# Editing a nanobody against ThiS

The target is the ThiS protein from Bacillales.

Target sequence: MKLFINGEEMIVPDDVTNVEQLLAYFKLNNKVGIVERNQVIVDRSLHAEEAVTNEDRIEIVQFVGGG

Starting nanobody, numbered sequentially along the chain: QVQLQESGGGLVQPGGSLRLSCAASGSISSFNALGWYRQAPGKQRELVAAILRSGSTWYADSVKGRFTISRDNAKNTVYLQMNSLKPEDTAVYYCTAVSVKEGRQYWGQGTQVTVSS

Predicted complex (target, then binder):
């Protein structure tokens, strides 16, 4: 499927079906971050329940633990 | 290179309010997120509020309903309105900005907030 992640077009496998799997696909699942799908922030507790669909616009913003 | 400078910290009684400001030396409209961290003595920094490029806001559970993040892109300024302050909110508060394109997170120097009777 095609996604727009942080403003960039990306193709991900169709077996990536939710935000939790998307974060794991990019190896981001062990990091502190905020995920926004179609301009709505997805609560961390709901990542496994939030479906990703073709042409979704996703922002993934990671915060490092301070400098 | 963007520089961030916090202001508005101070001493306040429990139940009181403060408004923090963060002035940026350049445009803030292109950052993926702007936010506020805090660090209490002997504790790790924690993210307390963020505002994404879209305008969506996120808050830590410990501050929900009491803190409000906002921004003014024309003034390159980020705000944190802190209401109903508690002693556990005592910390140094840091403004931060994230640019995914640059792979960078920018930090201010911090402003002290002390909530004490």
């Amino acid at each position: 499927m095609k996604l727009f992640i942080n403003g960039e077009e990306m193709i991900v496998p169709d077996d990536v079906t939710n935000v939790e799997q998307l974060l794991a696909y990019f190896k981001l699942n062990n990091k502190v971050g905020i995920v926004e799908r179609n301009q709505v922030i997805v609560d961390r507790s709901l990542h496994a329940e939030e479906a990703v669909t073709n042409e979704d616009r996703i922002e993934i913003v990671q915060f490092v633990g301070g400098g | 290179q963007v520089q961030l400078q916090e202001s508005g910290g101070g001493l306040v009684q429990p139940g009181g309010s403060l408004r923090l400001s963060c002035a940026a030396s350049g445009s803030i409209s292109s950052f993926n997120a702007l936010g506020w961290y805090r660090q209490a003595p002997g504790k790790q920094r924690e993210l307390v509020a963020a505002i994404l490029r879209s305008g969506s806001t996120w808050y830590a559970d410990s501050v929900k309903g009491r803190f409000t993040i906002s921004r003014d892109n024309a003034k390159n300024t980020v705000y944190l309105q802190m209401n109903s302050l508690k002693p556990e909110d005592t910390a140094v508060y840091y403004c931060t900005a994230v640019s995914v394109k640059e792979g960078r997170q920018y930090w201010g120097q911090g402003t002290q907030v002390t909530v004490s009777s």

Every structure and every effect on binding described here comes from computation, and none has been measured.

## Trial 1: L52V + S54A

The CDR2 pair L52V + S54A is predicted to weaken binding severely. In the starting design, which is the incumbent, binder L52 lies against target I34, E36 and I41, while binder S54 forms a hydrogen bond with target E36. Valine has a shorter reach than leucine, and alanine has no hydroxyl. The variant cannot be placed reliably on the target, and either loss could be responsible. The incumbent stays.

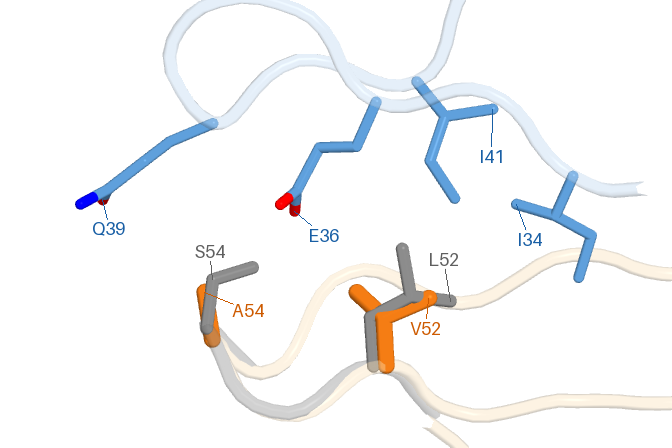
L52V + S54A near target I34, E36, Q39 and I41, with old side chains in gray, new ones in orange and target residues in blue. Each close-up shows one of several predicted models, with close polar atoms joined by dashes; a bond that most other predictions lack is treated as absent in the text.

## Trial 2: N32L + V98I

N32L + V98I is predicted to be harmless, but brings no gain and is not kept. In CDR1, binder N32 gives up a hydrogen bond to target E59, and the leucine instead rests against target N6 and V61. In CDR3, binder I98 retains the valine's contact with target F63 but loses V61. Elsewhere, binder L52 reaches target V61 and binder W107 reaches target G65, while binder V100 leaves target N6. These gains and losses appear to cancel.

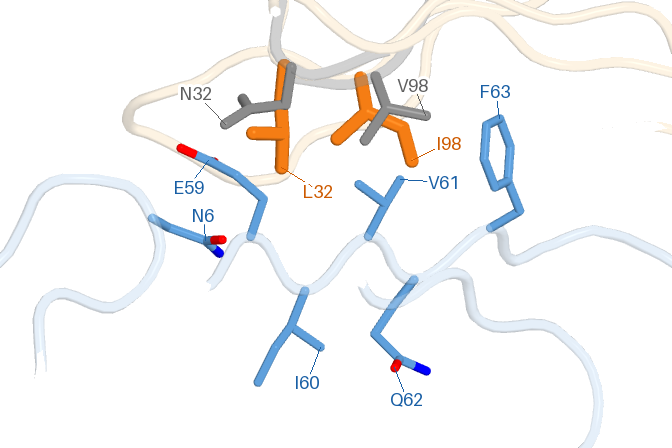
N32L + V98I with target N6, E59, V61 and F63.

## Trial 3: L52H

With L52H, the nanobody is predicted to bind far more weakly, so the leucine stays. Its contacts with target I34, E36 and I41 give way to a complex with no dependable arrangement. A flat, polar imidazole is probably a poor partner for the two isoleucines. Since this edit stands alone, it shows that CDR2 position 52 is sensitive in its own right.

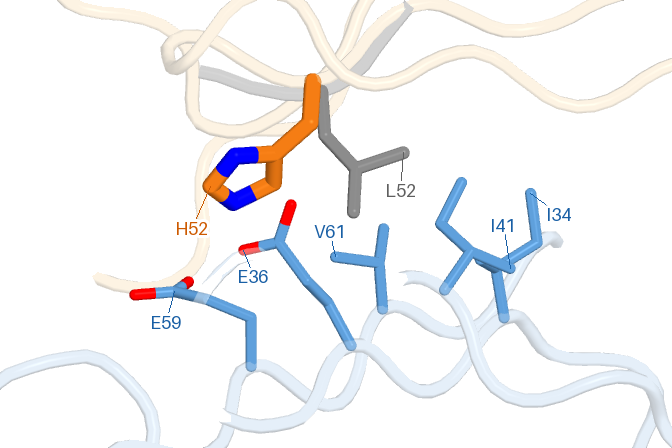
L52H, overlaid on the incumbent's pose, with target I34, E36, I41, E59 and V61.

## Trial 4: Q105S

Q105S leaves predicted binding about the same and is not adopted. Binder Q105, in CDR3, touches target F63 and V64 and hydrogen-bonds to the V64 backbone. Serine preserves the interactions with V64 but loses F63. Meanwhile, binder W107 gains a hydrogen bond to that backbone and a contact with target G65, and binder L47 meets target I34. Neighboring residues seem able to compensate for the shorter side chain.

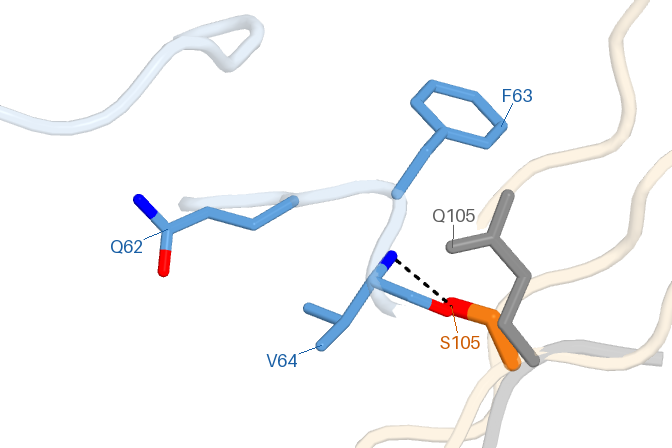
Q105S beside target Q62, F63 and V64.

## Trial 5: S56G

S56G underperforms the incumbent in silico and is dropped. Binder S56, in CDR2, makes hydrogen bonds to target E36 and the backbone of target Q39, and also contacts target I41. Glycine only grazes E36 and I41, and the bond from binder N32 to target E59 disappears too. Removing the side chain probably leaves this spot underfilled and the loop more flexible.

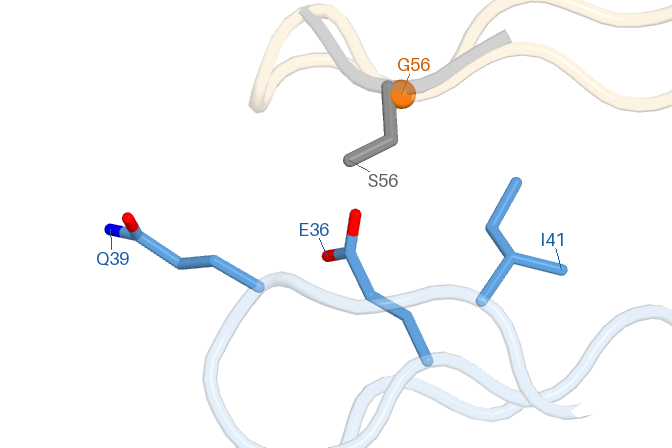
S56G with target E36, Q39 and I41.

## Trial 6: W58Y + K101R

W58Y + K101R is predicted to diminish binding, and the incumbent is retained. The indole of binder W58, in CDR2, spans target I34 and I41. The smaller tyrosine ring reaches only I34, which binder L47 now touches as well. CDR3 position 101 has no lasting contact with the target as lysine or arginine. Reduced coverage of I41 is the likelier cause, although this trial cannot separate the edits.

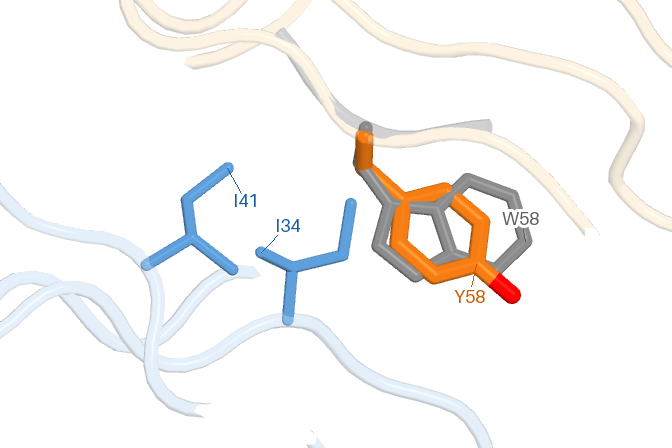
W58Y against target I34 and I41.

## Trial 7: L34H + S99D

The predicted effect of L34H + S99D is neutral, and neither edit is carried forward. Binder L34 in CDR1 and S99 in CDR3 have no persistent contact with the target. After editing, the histidine just brushes target F63 and the aspartate remains uninvolved. Both positions contribute little directly to the interface, which may explain why such different chemistry is tolerated.

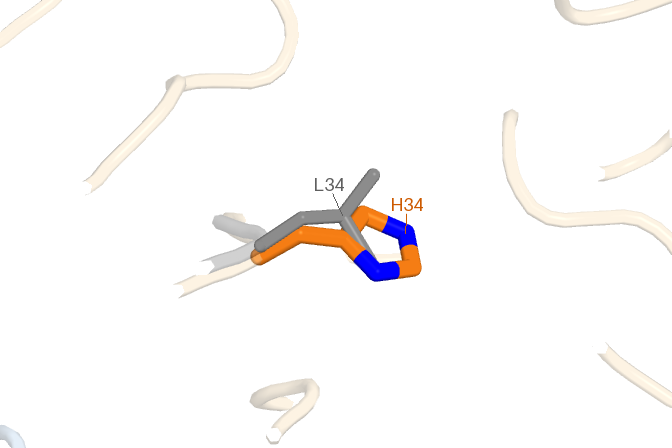
L34H, with no target residue near enough to be drawn.

## Trial 8: A33K + L52I

A33K + L52I is predicted to be very harmful and is discarded. Binder A33, in CDR1, normally sits against target V61 and F63, and binder L52 against target I34, E36 and I41. The variant has no reliable binding pose. Lysine brings length and charge to a nonpolar site, while isoleucine moves the branch point closer to the backbone. Either could spoil the fit.

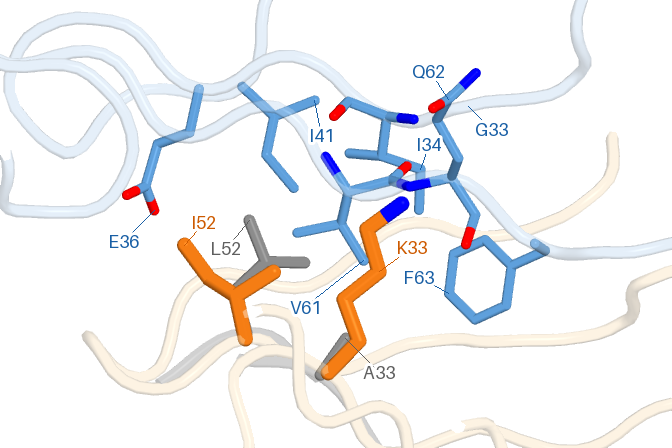
A33K + L52I, overlaid on the incumbent's pose, with target I34, E36, I41, V61 and F63.

## Trial 9: A33S

The A33S variant is predicted to bind more weakly, so alanine remains. Serine keeps the contact with target V61 but loses F63, and binder Q105 no longer presses against target V64. The edit adds only a hydroxyl, which suggests that even a small polar group is unwelcome beside these hydrophobic side chains.

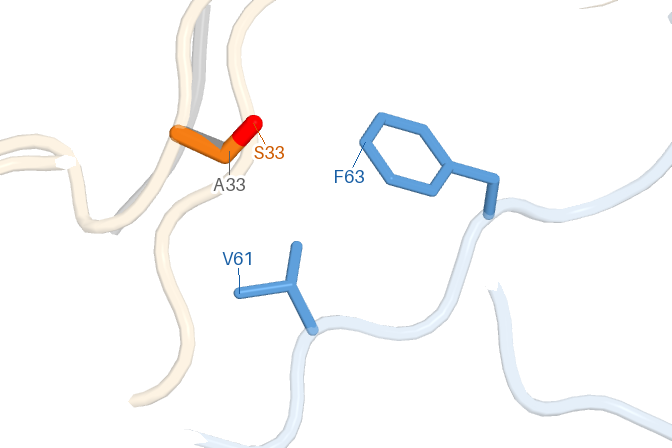
A33S next to target V61 and F63.

## Trial 10: A33R

A33R underperforms by a wide margin in silico and is set aside. Where alanine fits against target V61 and F63, arginine leaves the complex without a well-defined pose. Together with the serine result, this suggests that binder position 33 needs a small, nonpolar side chain: polarity is costly, and bulk with charge much more so.

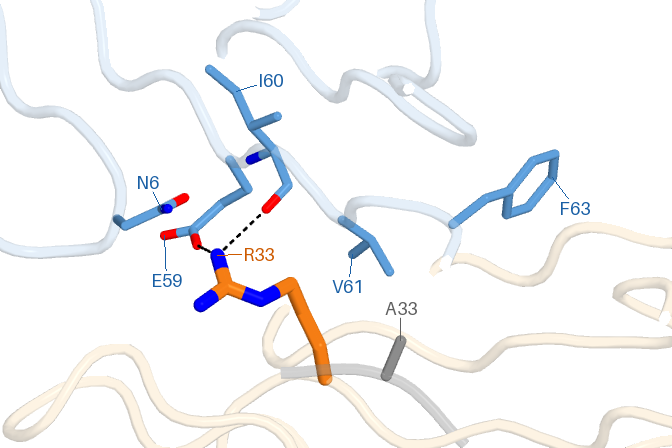
A33R with target N6, E59, V61 and F63.

## Trial 11: L52M + S54T

L52M + S54T is predicted to strengthen binding, and the variant becomes the incumbent. Binder M52 keeps the contact with target I34 and exchanges E36 and I41 for V61. Binder T54 preserves the hydrogen bond to target E36 and adds close contact with E36 and E59. Binder R53 also settles against target E59, although binder N32 loses its bond to E59 and binder V100 leaves target N6.

Flexible, unbranched methionine may fit the hydrophobic surface better, while threonine adds a methyl group without sacrificing the hydroxyl. The credit belongs to the pair, since neither edit is tested alone.

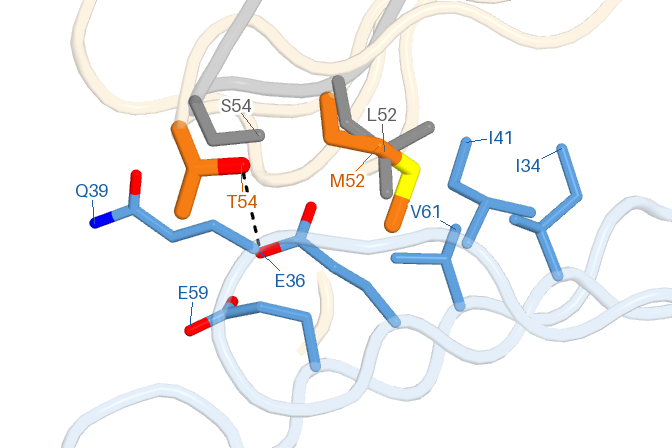
L52M + S54T among target I34, E36, I41, E59 and V61.

## Trial 12: M52K

M52K is predicted to diminish binding sharply, and methionine is retained. The contacts of binder M52 with target I34 and V61 are replaced by no trustworthy pose at all. Lysine is similarly long and flexible, so its charge is the probable difficulty. Even with target E36 and E59 nearby, the site appears to favor a hydrophobic residue.

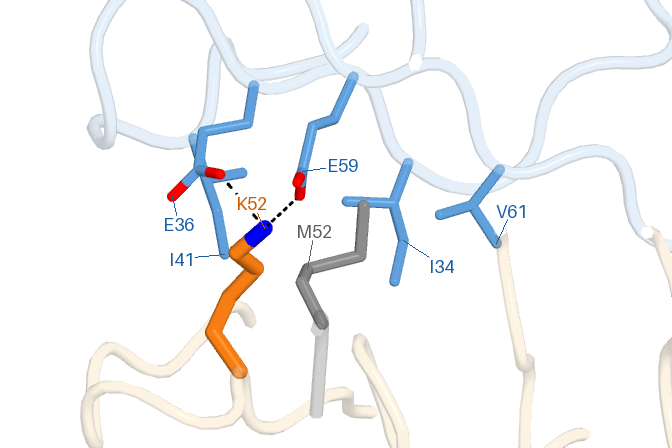
M52K with target I34, E36, I41, E59 and V61.

## Trial 13: N32S

N32S is predicted to be harmful and is not kept. In the current incumbent, binder N32 only skims target N6, E59 and V61, and serine skims V61 alone. Such faint contacts do not readily explain the decline. An effect on the shape of CDR1 is possible but unproven.

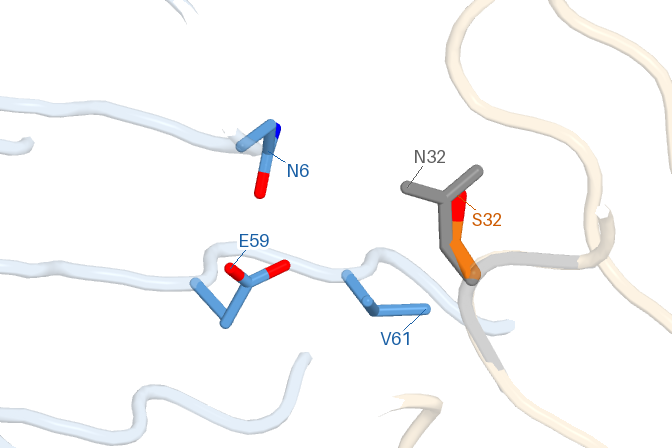
N32S near target N6, E59 and V61.

## Trial 14: N32Q + T54D

Predicted binding is much weaker with N32Q + T54D, so the incumbent stands. Binder N32 has only marginal contacts, whereas binder T54 hydrogen-bonds to target E36 and lies against E36 and E59. No convincing pose emerges for the variant. An aspartate between two glutamates would be expected to repel both, but the glutamine at position 32 may contribute as well.

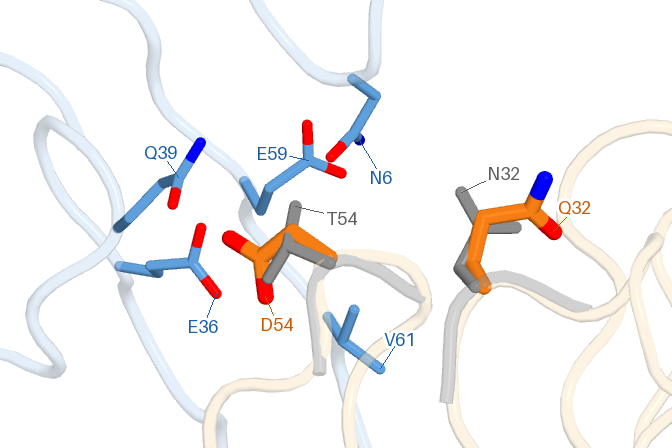
N32Q + T54D, overlaid on the incumbent's pose, with target N6, E36, E59 and V61.

## Trial 15: S56P

S56P outperforms the incumbent in silico and takes its place. The serine's hydrogen bonds to target E36 and the Q39 backbone vanish, and the proline ring nestles against target E36, Q39 and I41. Binder R53 and T54 lose some close contact with target E59 and E36, respectively.

The hydrogen bonds at position 56 are therefore dispensable in these predictions. Proline probably fills the site compactly and stiffens CDR2, whereas glycine gave up the same bonds and offered neither benefit.

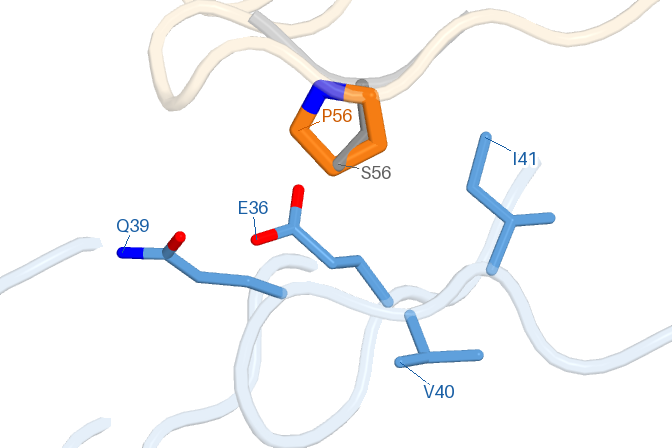
S56P against target E36, Q39, V40 and I41.

## Trial 16: K101R

On its own, K101R is predicted to be harmless, and the incumbent is unchanged. Neither residue at this CDR3 position engages the target consistently, and the charge is conserved. This supports the inference that W58Y caused the decline in trial 6, although the surrounding design now differs.

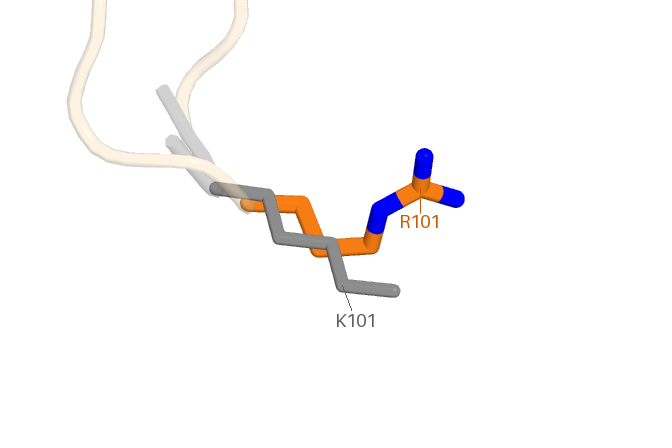
K101R, with no target residue close enough to appear.

## Trial 17: T96I

T96I is predicted to boost binding, giving a new incumbent. Both threonine and isoleucine at this CDR3 position contact target F63. Binder Y37 gains a contact with target G65, while binder Q105 loses its contact with F63. Isoleucine keeps threonine's branched shape but replaces the hydroxyl with hydrocarbon, which probably makes a better surface for the phenyl ring.

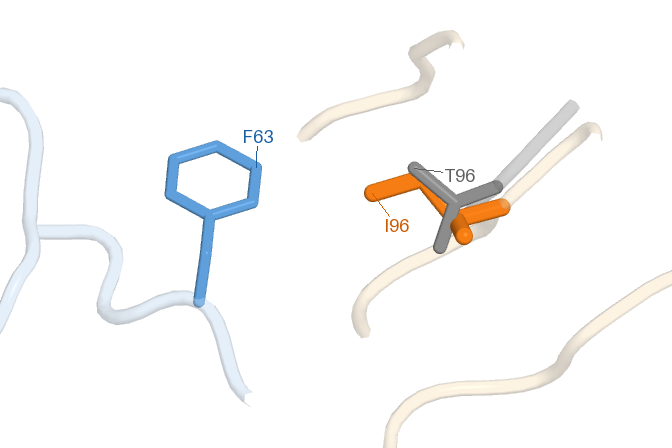
T96I beside target F63.

## Trial 18: P56H

P56H is predicted to weaken binding greatly, and proline stays. Histidine still touches target E36, Q39 and I41, and it restores hydrogen bonds to E36 and the Q39 backbone. Binder T54 regains close contact with target E36, but binder W58 loses target I41.

The contacts alone do not account for so large a decline. The bulkier ring may crowd W58, and the loop loses proline's rigidity. Added hydrogen bonds are no guarantee of better predicted binding.

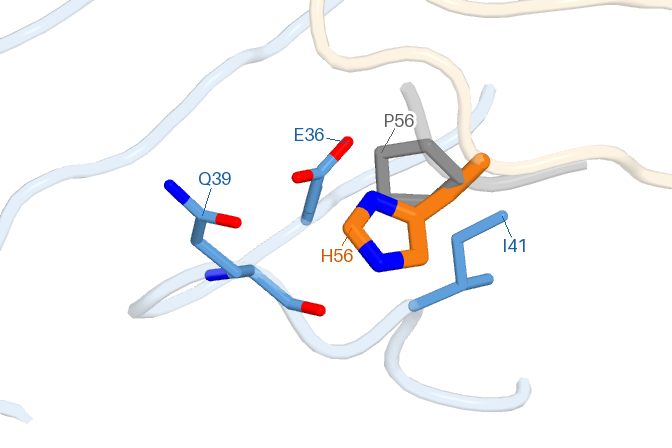
P56H with target E36, Q39 and I41.

## Trial 19: V98K

V98K performs on a par with the incumbent in silico and is not adopted. Binder V98 contacts target V61 and F63. Lysine keeps V61, loses F63 and forms a hydrogen bond with the backbone of target Q62. Its hydrocarbon stem may stand in for valine while its charged tip finds a polar partner, an arrangement that position 52 apparently does not allow.

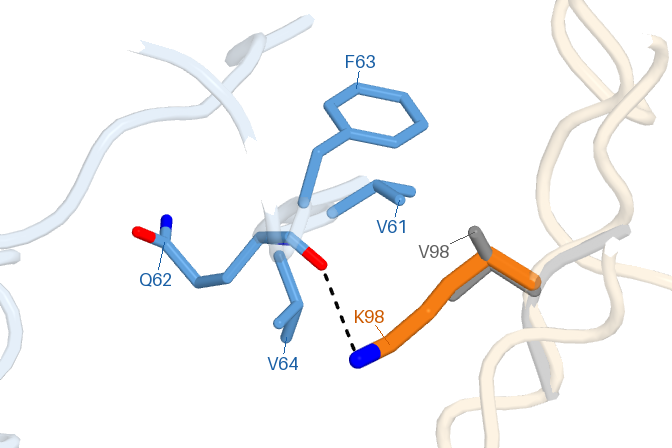
V98K with target V61, Q62, F63 and V64.

## The resulting design

The best design carries L52M + S54T + S56P + T96I. It is predicted to bind far more tightly than the starting nanobody, and its interface is modelled with confidence.

Final sequence: QVQLQESGGGLVQPGGSLRLSCAASGSISSFNALGWYRQAPGKQRELVAAIMRTGPTWYADSVKGRFTISRDNAKNTVYLQMNSLKPEDTAVYYCIAVSVKEGRQYWGQGTQVTVSS

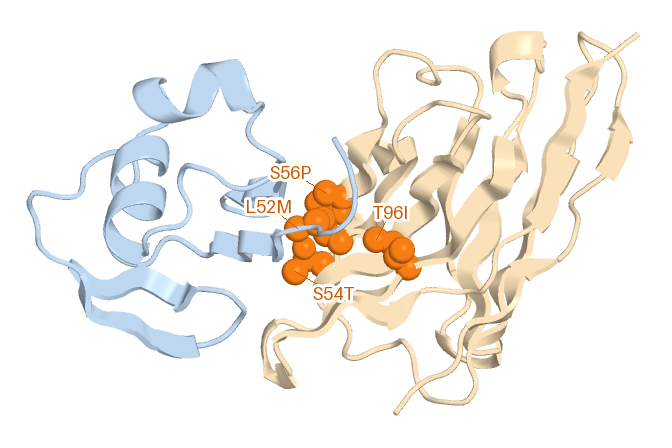
The whole final complex, with the target in pale blue, the binder in pale orange and the side chains that differ from the start as orange spheres.

## What ThiS wants from a binder

The predictions favor nonpolar coverage of target V61 and F63. Binder A33 and V98 touch both, while L47, A50 and I96 gather around F63. Position 33 does best small and nonpolar, and position 96 prefers isoleucine to threonine. Position 98 is more forgiving. Just beyond this patch, binder Y37 and Q105 hydrogen-bond to the backbone of target V64, and binder Y37 and W107 lie along the target's glycine tail.

Around target I34 and I41, the predictions favor a closely fitted CDR2: a flexible hydrophobic residue such as methionine at 52, a compact proline at 56 and a broad tryptophan ring at 58. The target's acidic residues are met by the hydroxyl of binder T54, which bonds to E36, and by binder R53, which forms a salt bridge with E59.

The binder edits to avoid are serine or arginine at 33, histidine or lysine at 52, glycine or histidine at 56, and serine at 32. Valine or isoleucine at 52, lysine at 33, alanine or aspartate at 54, glutamine at 32 and tyrosine at 58 are also suspect, though each is tested only as part of a pair. Overall, the predictions reward side chains that fit this surface snugly and keep charge away from its hydrophobic center.